Recognition of an AtuA-like ferredoxin-fold protein by a nanobody

A site built largely from β-strands poses a problem of both shape and solvation: a binder must fit its exposed nonpolar side chains while compensating any polar groups that it strips of water. The bacterial AtuA-like ferredoxin-fold domain-containing protein presented such a site, with a short helical stretch beside the strands.

Target sequence: MRVMLHEVAHCRAGDKGDTSILSLFPFDDRHFADLEREVTTERVREHLAGQVRGEVVRYVLPKLCALQFRCRQALDGGVTTSLALDTHGKGMSSRLLAMEIELSG

Starting nanobody: QLQLVESGGGLVQPGGSLRLSCEASGFTDDLLYDGWYRQAPGKQRELVAYIFAAGFTNYADSVKGRFTISRDNAKNTVYLQMNSLRPEDTAIYYCAKVVAEGPTITKSYWGKGTPVTVSS

Structure prediction before any mutation:
């Protein structure tokens, strides 16, 4: 079953220097395995290519049922943030949540 | 090596308050999150609250509205303010710090625990 990520998860954005930090959480823990399988560093980098110029690294935090992405050289990650918000008025967390994923059965 | 020391536990009456502290010493490069866990006698250790390096917090349903996690980076200390305590909050409380040790690699550090007893 294909769904938009925002239907099954929420995302919090933060930064540290030029690095944008995205923490992704399923609304229901039973979907954590689907998030881990589907929301890969490759897909995140591709999906956010207009805002992230550097490396994307993923941390799997199973005790929290969460994924954290660190996106280096992000437009809104420590540069004047108005430039990142000018890209369609959306932050990186909202853009990530527009990703489509496949839920297992 | 990172070391964690909890303090602030003790005996308190129902409805009372305690503030737990978790002071970290030693080297830490790249924090992912801090957490408070608890373990009651005969039960599995459970997550109580966590705070991400970026400041986002979350709580177990059983403590929402009564407990608050916070961090003081200048003191390298994480706090758990516990209000409106109930007998079911009785447990040993542990702090944990999870750090990034490299690309995709994490490491967890645990304190020794501080006992909290809520009893009439």
């Amino acid at each position: 079953m294909r769904v938009m990520l925002h239907e099954v998860a929420h995302c919090r954005a933060g930064d540290k220097g030029d690095t944008s930090i995205l923490s992704l959480f399923p609304f229901d823990d039973r979907h954590f395995a689907d998030l881990e399988r589907e929301v890969t560093t490759e897909r995140v980098r591709e999906h956010l290519a207009g805002q992230v110029r550097g490396e994307v690294v993923r941390y799997v935090l199973p005790k929290l049922c969460a994924l954290q992405f660190r996106c280096r050289q992000a437009l809104d990650g420590g540069v004047t943030t108005s430039l990142a918000l000018d890209t369609h008025g959306k932050g990186m967390s909202s853009r990530l949540l527009a990703m489509e994923i496949e839920l297992s059965g | 090596q990172l070391q964690l020391v909890e303090s602030g536990g003790g005996l308190v009456q129902p409805g009372g308050s305690l503030r737990l502290s978790c002071e970290a010493s030693g080297f830490t490069d790249d924090l992912l999150y801090d957490g408070w866990y608890r373990q009651a006698p005969g039960k599995q250790r459970e997550l109580v609250a966590y705070i991400f390096a970026a400041g986002f917090t979350n709580y177990a349903d059983s403590v929402k509205g009564r407990f608050t996690i916070s961090r003081d980076n200048a003191k390298n200390t994480v706090y758990l303010q516990m209000n409106s305590l109930r007998p079911e909050d009785t447990a040993i409380y542990y702090c944990a710090k999870v750090v990034a040790e490299g690309p995709t690699i994490t490491k967890s550090y645990w304190g020794k625990g501080t006992p909290v007893t809520v009893s009439s």

Nothing was assayed; all structures and effects on binding were predicted by a model. Numbering is sequential along each chain and follows no antibody scheme.

Initially, the nanobody's CDR1 and CDR3 loops met target Tyr59, while aromatic residues of CDR1 and CDR2 covered target Phe25, Leu61 and Leu64. Each variant was compared with the parent sequence, meaning the best design up to that point.

Variant 1. In CDR2, Ala53 and Ala54 were each changed to Asp, and in CDR3, Gly102 to Met. Ala53 had lacked a steady partner, Ala54 had grazed target Gly14, and the Gly102 backbone had hydrogen-bonded to target Tyr59. Predicted affinity increased greatly, and this became the parent sequence. Asp53 formed salt bridges with target Lys16 and Arg70, and Asp54 with target Arg12, whereas Met102 only brushed Tyr59. Charge pairing probably outweighed the losses, which included the binder's Leu31 backbone bond to Arg70 and its Tyr50 and Phe56 contacts with target Phe25, but no substitution was tested alone.

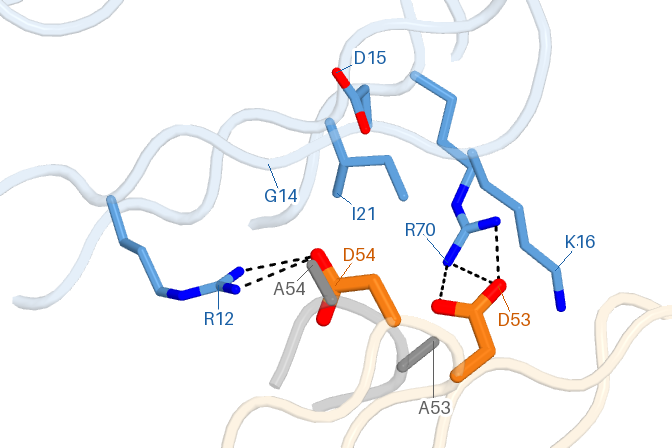
Ala53 to Asp and Ala54 to Asp near target Arg12, Lys16 and Arg70, with old side chains gray, new ones orange and target residues blue. The close-ups each come from a single predicted structure, whose polar contacts are dashed; the discussion ignores those that don't recur across predictions.

Variant 2. Leu32 of CDR1, which rested against target Tyr59, was changed to Trp. Predicted affinity was much lower, and no reliable binding geometry emerged. The indole may have been too bulky for the space that leucine filled.

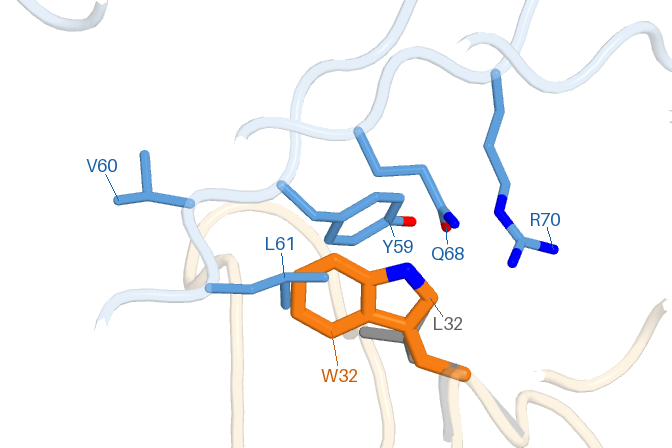
Leu32 to Trp, overlaid on the parent complex near target Tyr59 and Leu61.

Variant 3. Leu32 to Ile and Asp53 to Ser were combined with Thr106 to Val in CDR3. Leu32 and Thr106 had touched target Tyr59, and Asp53 had paired with target Lys16 and Arg70. Predicted affinity decreased sharply, leaving the complex uncertain. Loss of the carboxylate was a plausible cause, although inseparable from the other changes.

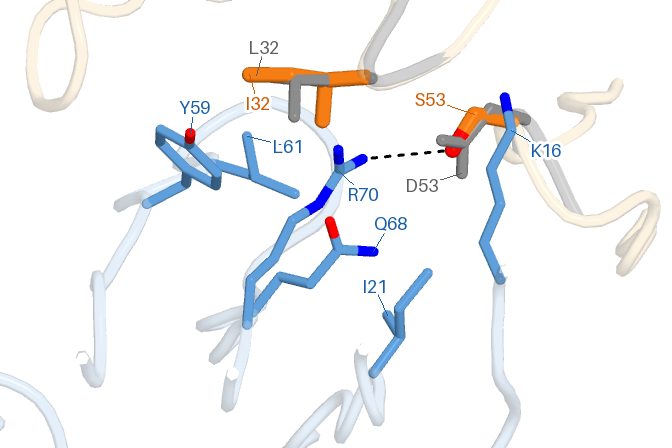
Leu32 to Ile and Asp53 to Ser near target Lys16, Tyr59 and Arg70.

Variant 4. Thr104 of CDR3, in marginal contact with target Val57, Arg58 and Tyr59, was changed to Glu. Predicted affinity was higher, and the substitution was carried forward. Glu104 lay along Val57 and Arg58 and hydrogen-bonded to the Arg58 backbone. Its longer side chain apparently reached a strand that threonine could only skim.

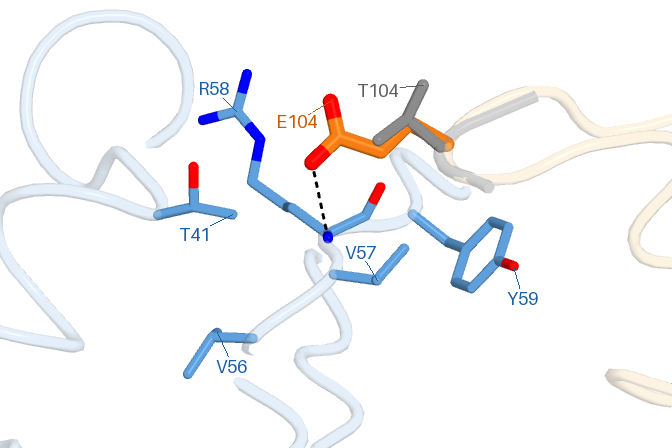
Thr104 to Glu beside target Val57, Arg58 and Tyr59.

Variant 5. Tyr50 to Lys replaced a CDR2 ring that lay against target Leu64. The result was a large decrease in predicted affinity, without a dependable model of the complex. Lysine probably made a poor cover for leucine, since burying its charge against a nonpolar surface is costly.

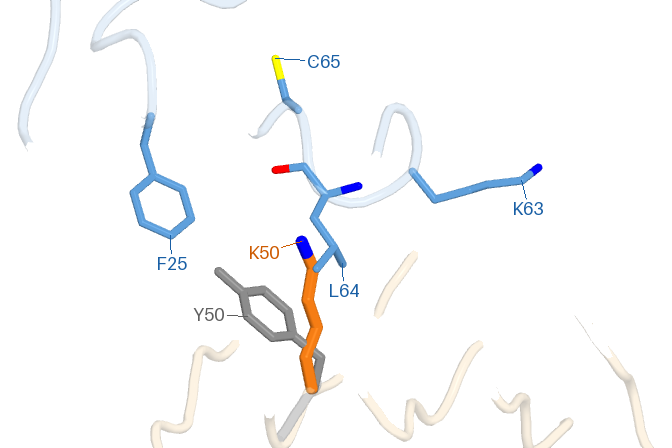
Tyr50 to Lys, overlaid on the parent complex near target Phe25, Lys63 and Leu64.

Variant 6. Asp53 to Ala and Met102 to Gly accompanied Glu104 to Tyr. Asp53 had engaged target Lys16 and Arg70, Met102 had grazed target Tyr59, and Glu104 had held target Val57 and Arg58. Predicted affinity was far lower, and the nanobody could not be placed with confidence. Removing acidic anchors from both loops offered a likely explanation.

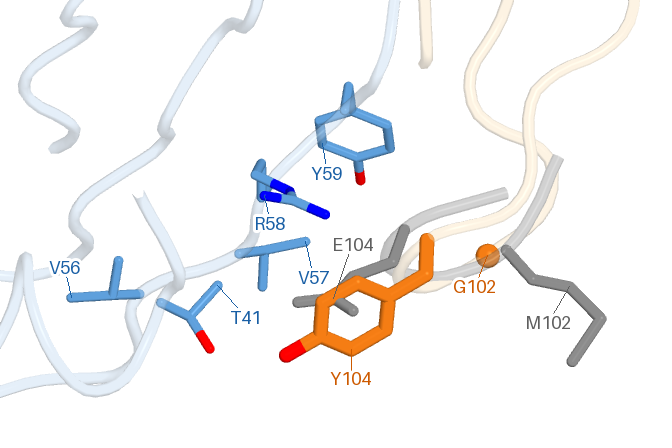
Glu104 to Tyr and Met102 to Gly near target Val57, Arg58 and Tyr59.

Variant 7. Phe52 of CDR2, seated among target Ser23, Phe25 and Leu64, was changed to Trp. Predicted affinity decreased steeply. The new contacts could not be established, but the result suggested that this patch accommodated a phenyl ring better than a larger indole.

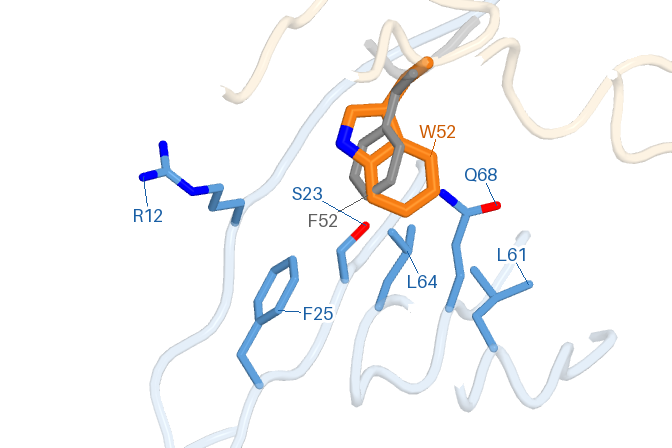
Phe52 to Trp among target Ser23, Phe25 and Leu64.

Variant 8. CDR3 received Ala100 to Asp, Glu104 to Asp and Ile105 to Leu. Ala100 had rested on target Tyr59, Ile105 had skimmed it, and Glu104 had engaged target Val57 and Arg58. Much lower predicted affinity followed, with no trustworthy arrangement of the partners. A charge beside the tyrosine ring or a shorter reach at binder position 104 could have contributed.

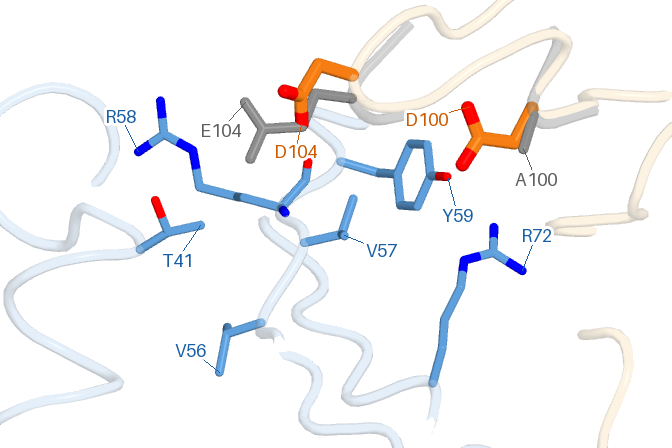
Ala100 to Asp and Glu104 to Asp, overlaid on the parent complex near target Arg58 and Tyr59.

Variant 9. Leu32 to Ile and Tyr33 to Val in CDR1 were joined by Ile105 to Trp. Leu32 and, faintly, Ile105 had touched target Tyr59, while Tyr33 had spanned target Leu61 and Leu64. Predicted affinity decreased. Ile32 met Tyr59 and Leu61, Val33 retained only Leu64, and Trp105 remained peripheral. Reduced aromatic coverage may have mattered, as may the accompanying loss of the binder's Glu104 bond to the target Arg58 backbone.

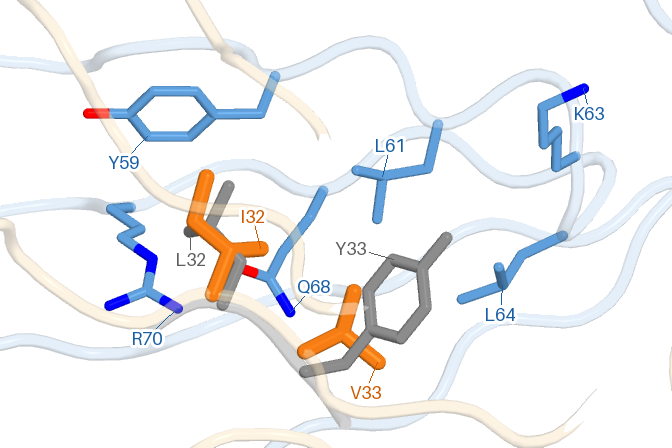
Leu32 to Ile and Tyr33 to Val near target Tyr59, Leu61 and Leu64.

Variant 10. Ser108, a CDR3 residue with no persistent target contact, was changed to Glu. Predicted affinity increased, and Glu108 entered the parent sequence. It packed against target Lys63 and formed a salt bridge with it, apparently supplying the length and charge needed to extend the interface.

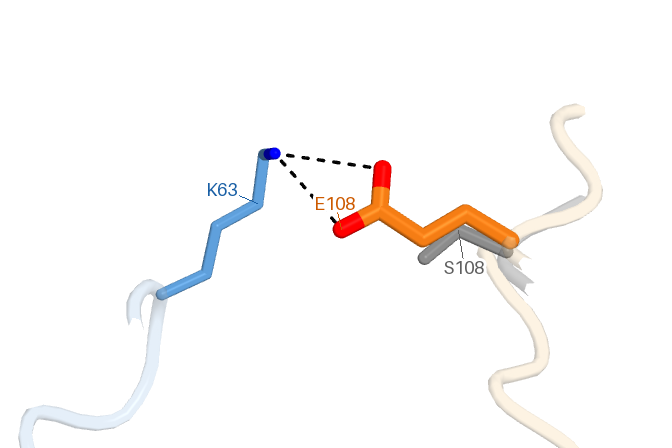
Ser108 to Glu beside target Lys63.

Variant 11. Val98 to Ile enlarged a CDR3 side chain that scarcely reached target Leu61. Predicted affinity was essentially unchanged, and valine was retained. Isoleucine made equally faint contact, so its extra carbon presumably buried little surface.

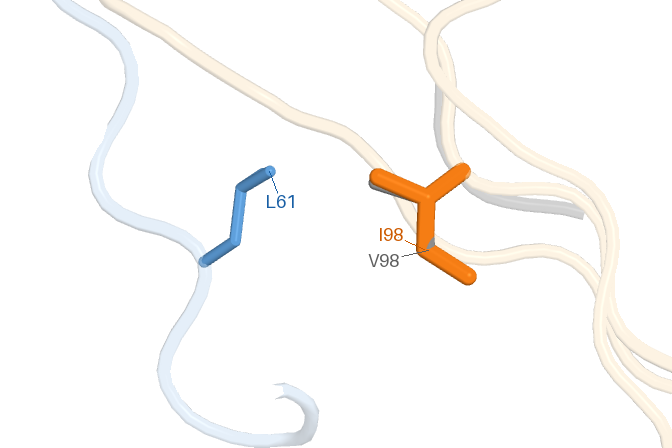
Val98 to Ile beside target Leu61.

Variant 12. Glu108, the binder's partner for target Lys63, was changed to Ala. Predicted affinity was much lower. Alanine made no lasting contact with the target, which supported the inference that the glutamate's ion pair and packing were useful.

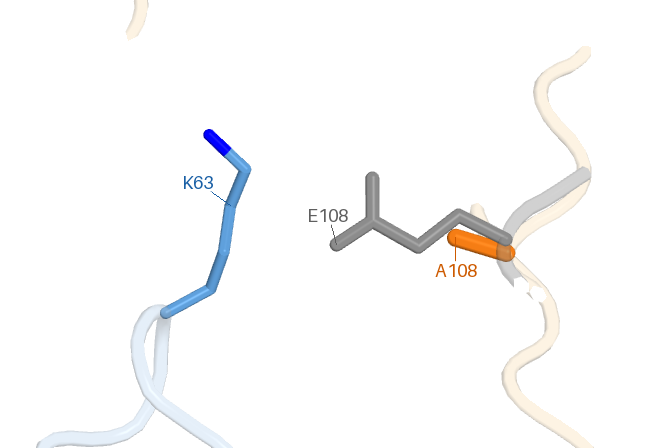
Glu108 to Ala beside target Lys63.

Variant 13. Pro103 of CDR3, which lightly touched target Val57 and Tyr59, was changed to Ile. Predicted affinity decreased greatly. The nanobody docked differently, with Ile103 against target Lys16 and its backbone hydrogen-bonded to target Arg70. Because proline restricts backbone rotation, its value may have lain in shaping the loop.

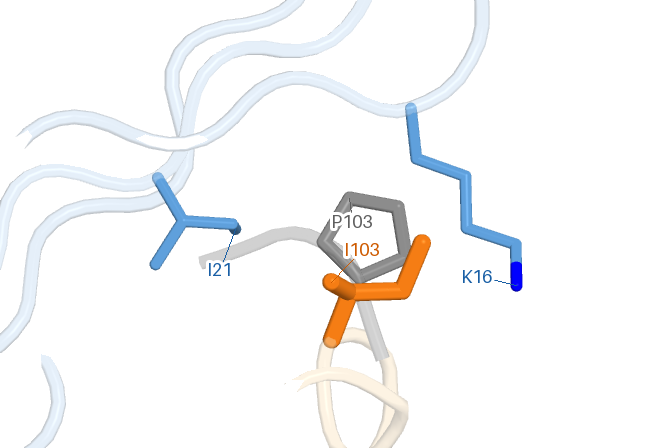
Pro103 to Ile, with the binders superposed, near target Lys16 and Ile21.

Variant 14. Glu104 to Asp shortened a side chain that lay on target Val57 and Arg58 and, in this parent sequence, hydrogen-bonded to target Thr41 as well as the Arg58 backbone. Predicted affinity was lower. Asp104 kept only the backbone bond. With charge conserved, the difference pointed to the reach provided by one methylene group.

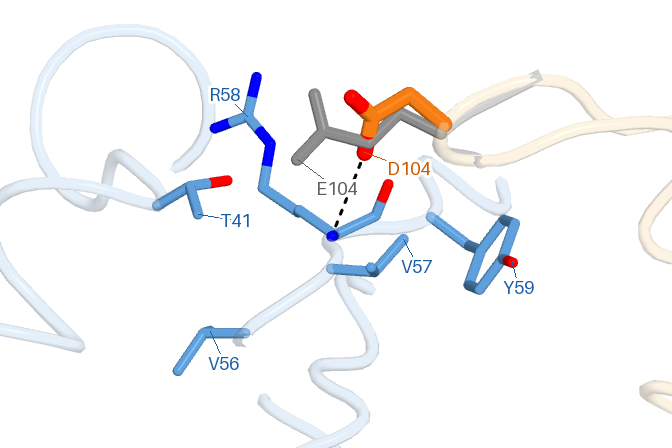
Glu104 to Asp near target Thr41, Val57 and Arg58.

Variant 15. Leu32 to Phe put a ring at a binder position that adjoined target Tyr59. Predicted affinity decreased. The binding orientation changed, and Phe32 met target Arg12 and Ser23 instead. As with tryptophan, an aromatic group seemed ill suited to the original space.

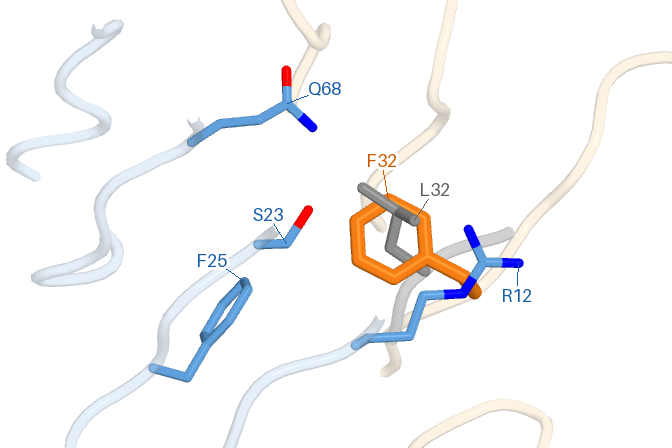
Leu32 to Phe, with the binders superposed, near target Arg12 and Ser23.

Variant 16. Tyr33 to Val, Ala100 to Trp and Pro103 to Tyr were made together. On the target, the old residues had respectively covered Leu61 and Leu64, rested on Tyr59, and grazed Val57 and Tyr59. Predicted affinity was far lower. In a rearranged complex, Val33 met target Phe25, Trp100 met target Gly14 and Ile21, and Tyr103 had no steady partner. Added bulk and the loss of proline may have disrupted the fit of CDR3.

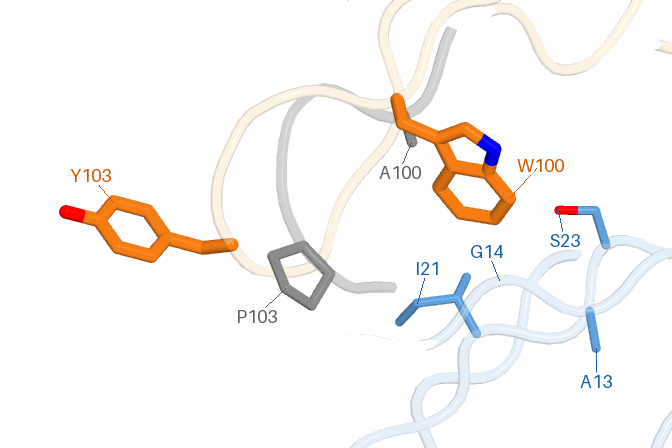
Ala100 to Trp and Pro103 to Tyr, with the binders superposed, near target Gly14 and Ile21.

Variant 17. Leu32 to Ile was combined with Pro103 to Asp and Glu104 to Val. Leu32 had touched target Tyr59, Pro103 had skimmed the same strand, and Glu104 had engaged target Thr41, Val57 and Arg58. Predicted affinity decreased sharply. The nanobody shifted, bringing Ile32 onto target Arg12, Asp103 into a salt bridge with target Arg72, and Val104 just within reach of target Ile21. The new ion pair apparently could not compensate for the lost arrangement.

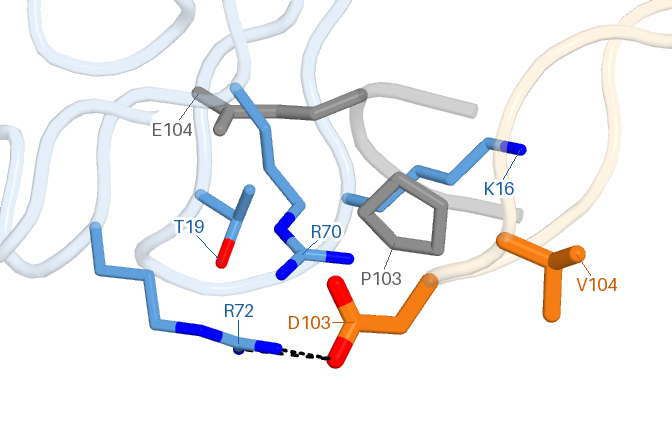
Pro103 to Asp and Glu104 to Val, with the binders superposed, near target Lys16, Arg70 and Arg72.

Variant 10 was the best design overall, with much higher predicted affinity than the start and a confidently modelled interface. It carried Ala53 to Asp, Ala54 to Asp, Gly102 to Met, Thr104 to Glu and Ser108 to Glu.

Final sequence: QLQLVESGGGLVQPGGSLRLSCEASGFTDDLLYDGWYRQAPGKQRELVAYIFDDGFTNYADSVKGRFTISRDNAKNTVYLQMNSLRPEDTAIYYCAKVVAEMPEITKEYWGKGTPVTVSS

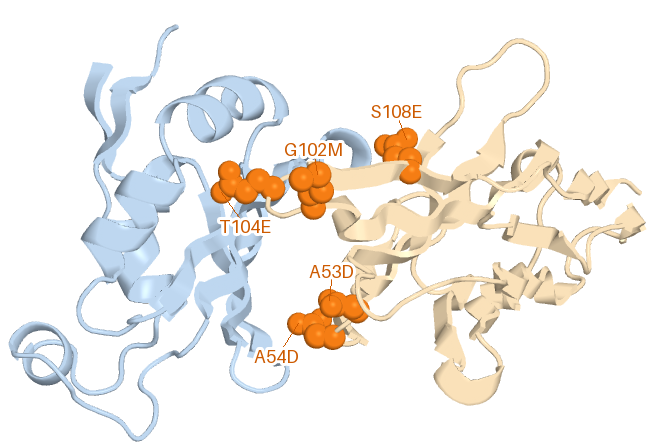
The final complex, with the target pale blue, the binder pale orange and side chains that differ from the start as orange spheres.

For this target, the predictions favored a closely fitted nonpolar center bordered by acidic side chains. At the center, binder Tyr33, Tyr50 and Phe52 covered the patch around target Leu64, while binder Leu32, Ala100 and Thr106 surrounded target Tyr59. At the border, Asp53 paired with target Lys16 and Arg70, Glu108 paired with target Lys63, and Glu104 had the length to hydrogen-bond to target Thr41 and the Arg58 backbone. The separate value of binder Met102 and Asp54 remained unresolved; in the final model Asp54 lay against target Ile21, without its earlier salt bridge.

The predictions argued against aromatic rings at binder position 32, a larger ring at 52, lysine at 50, replacement of Pro103, and shortening of either Glu104 or Glu108. They favored carboxylates that reached their polar partners while leaving the central packing and the shape of CDR3 intact.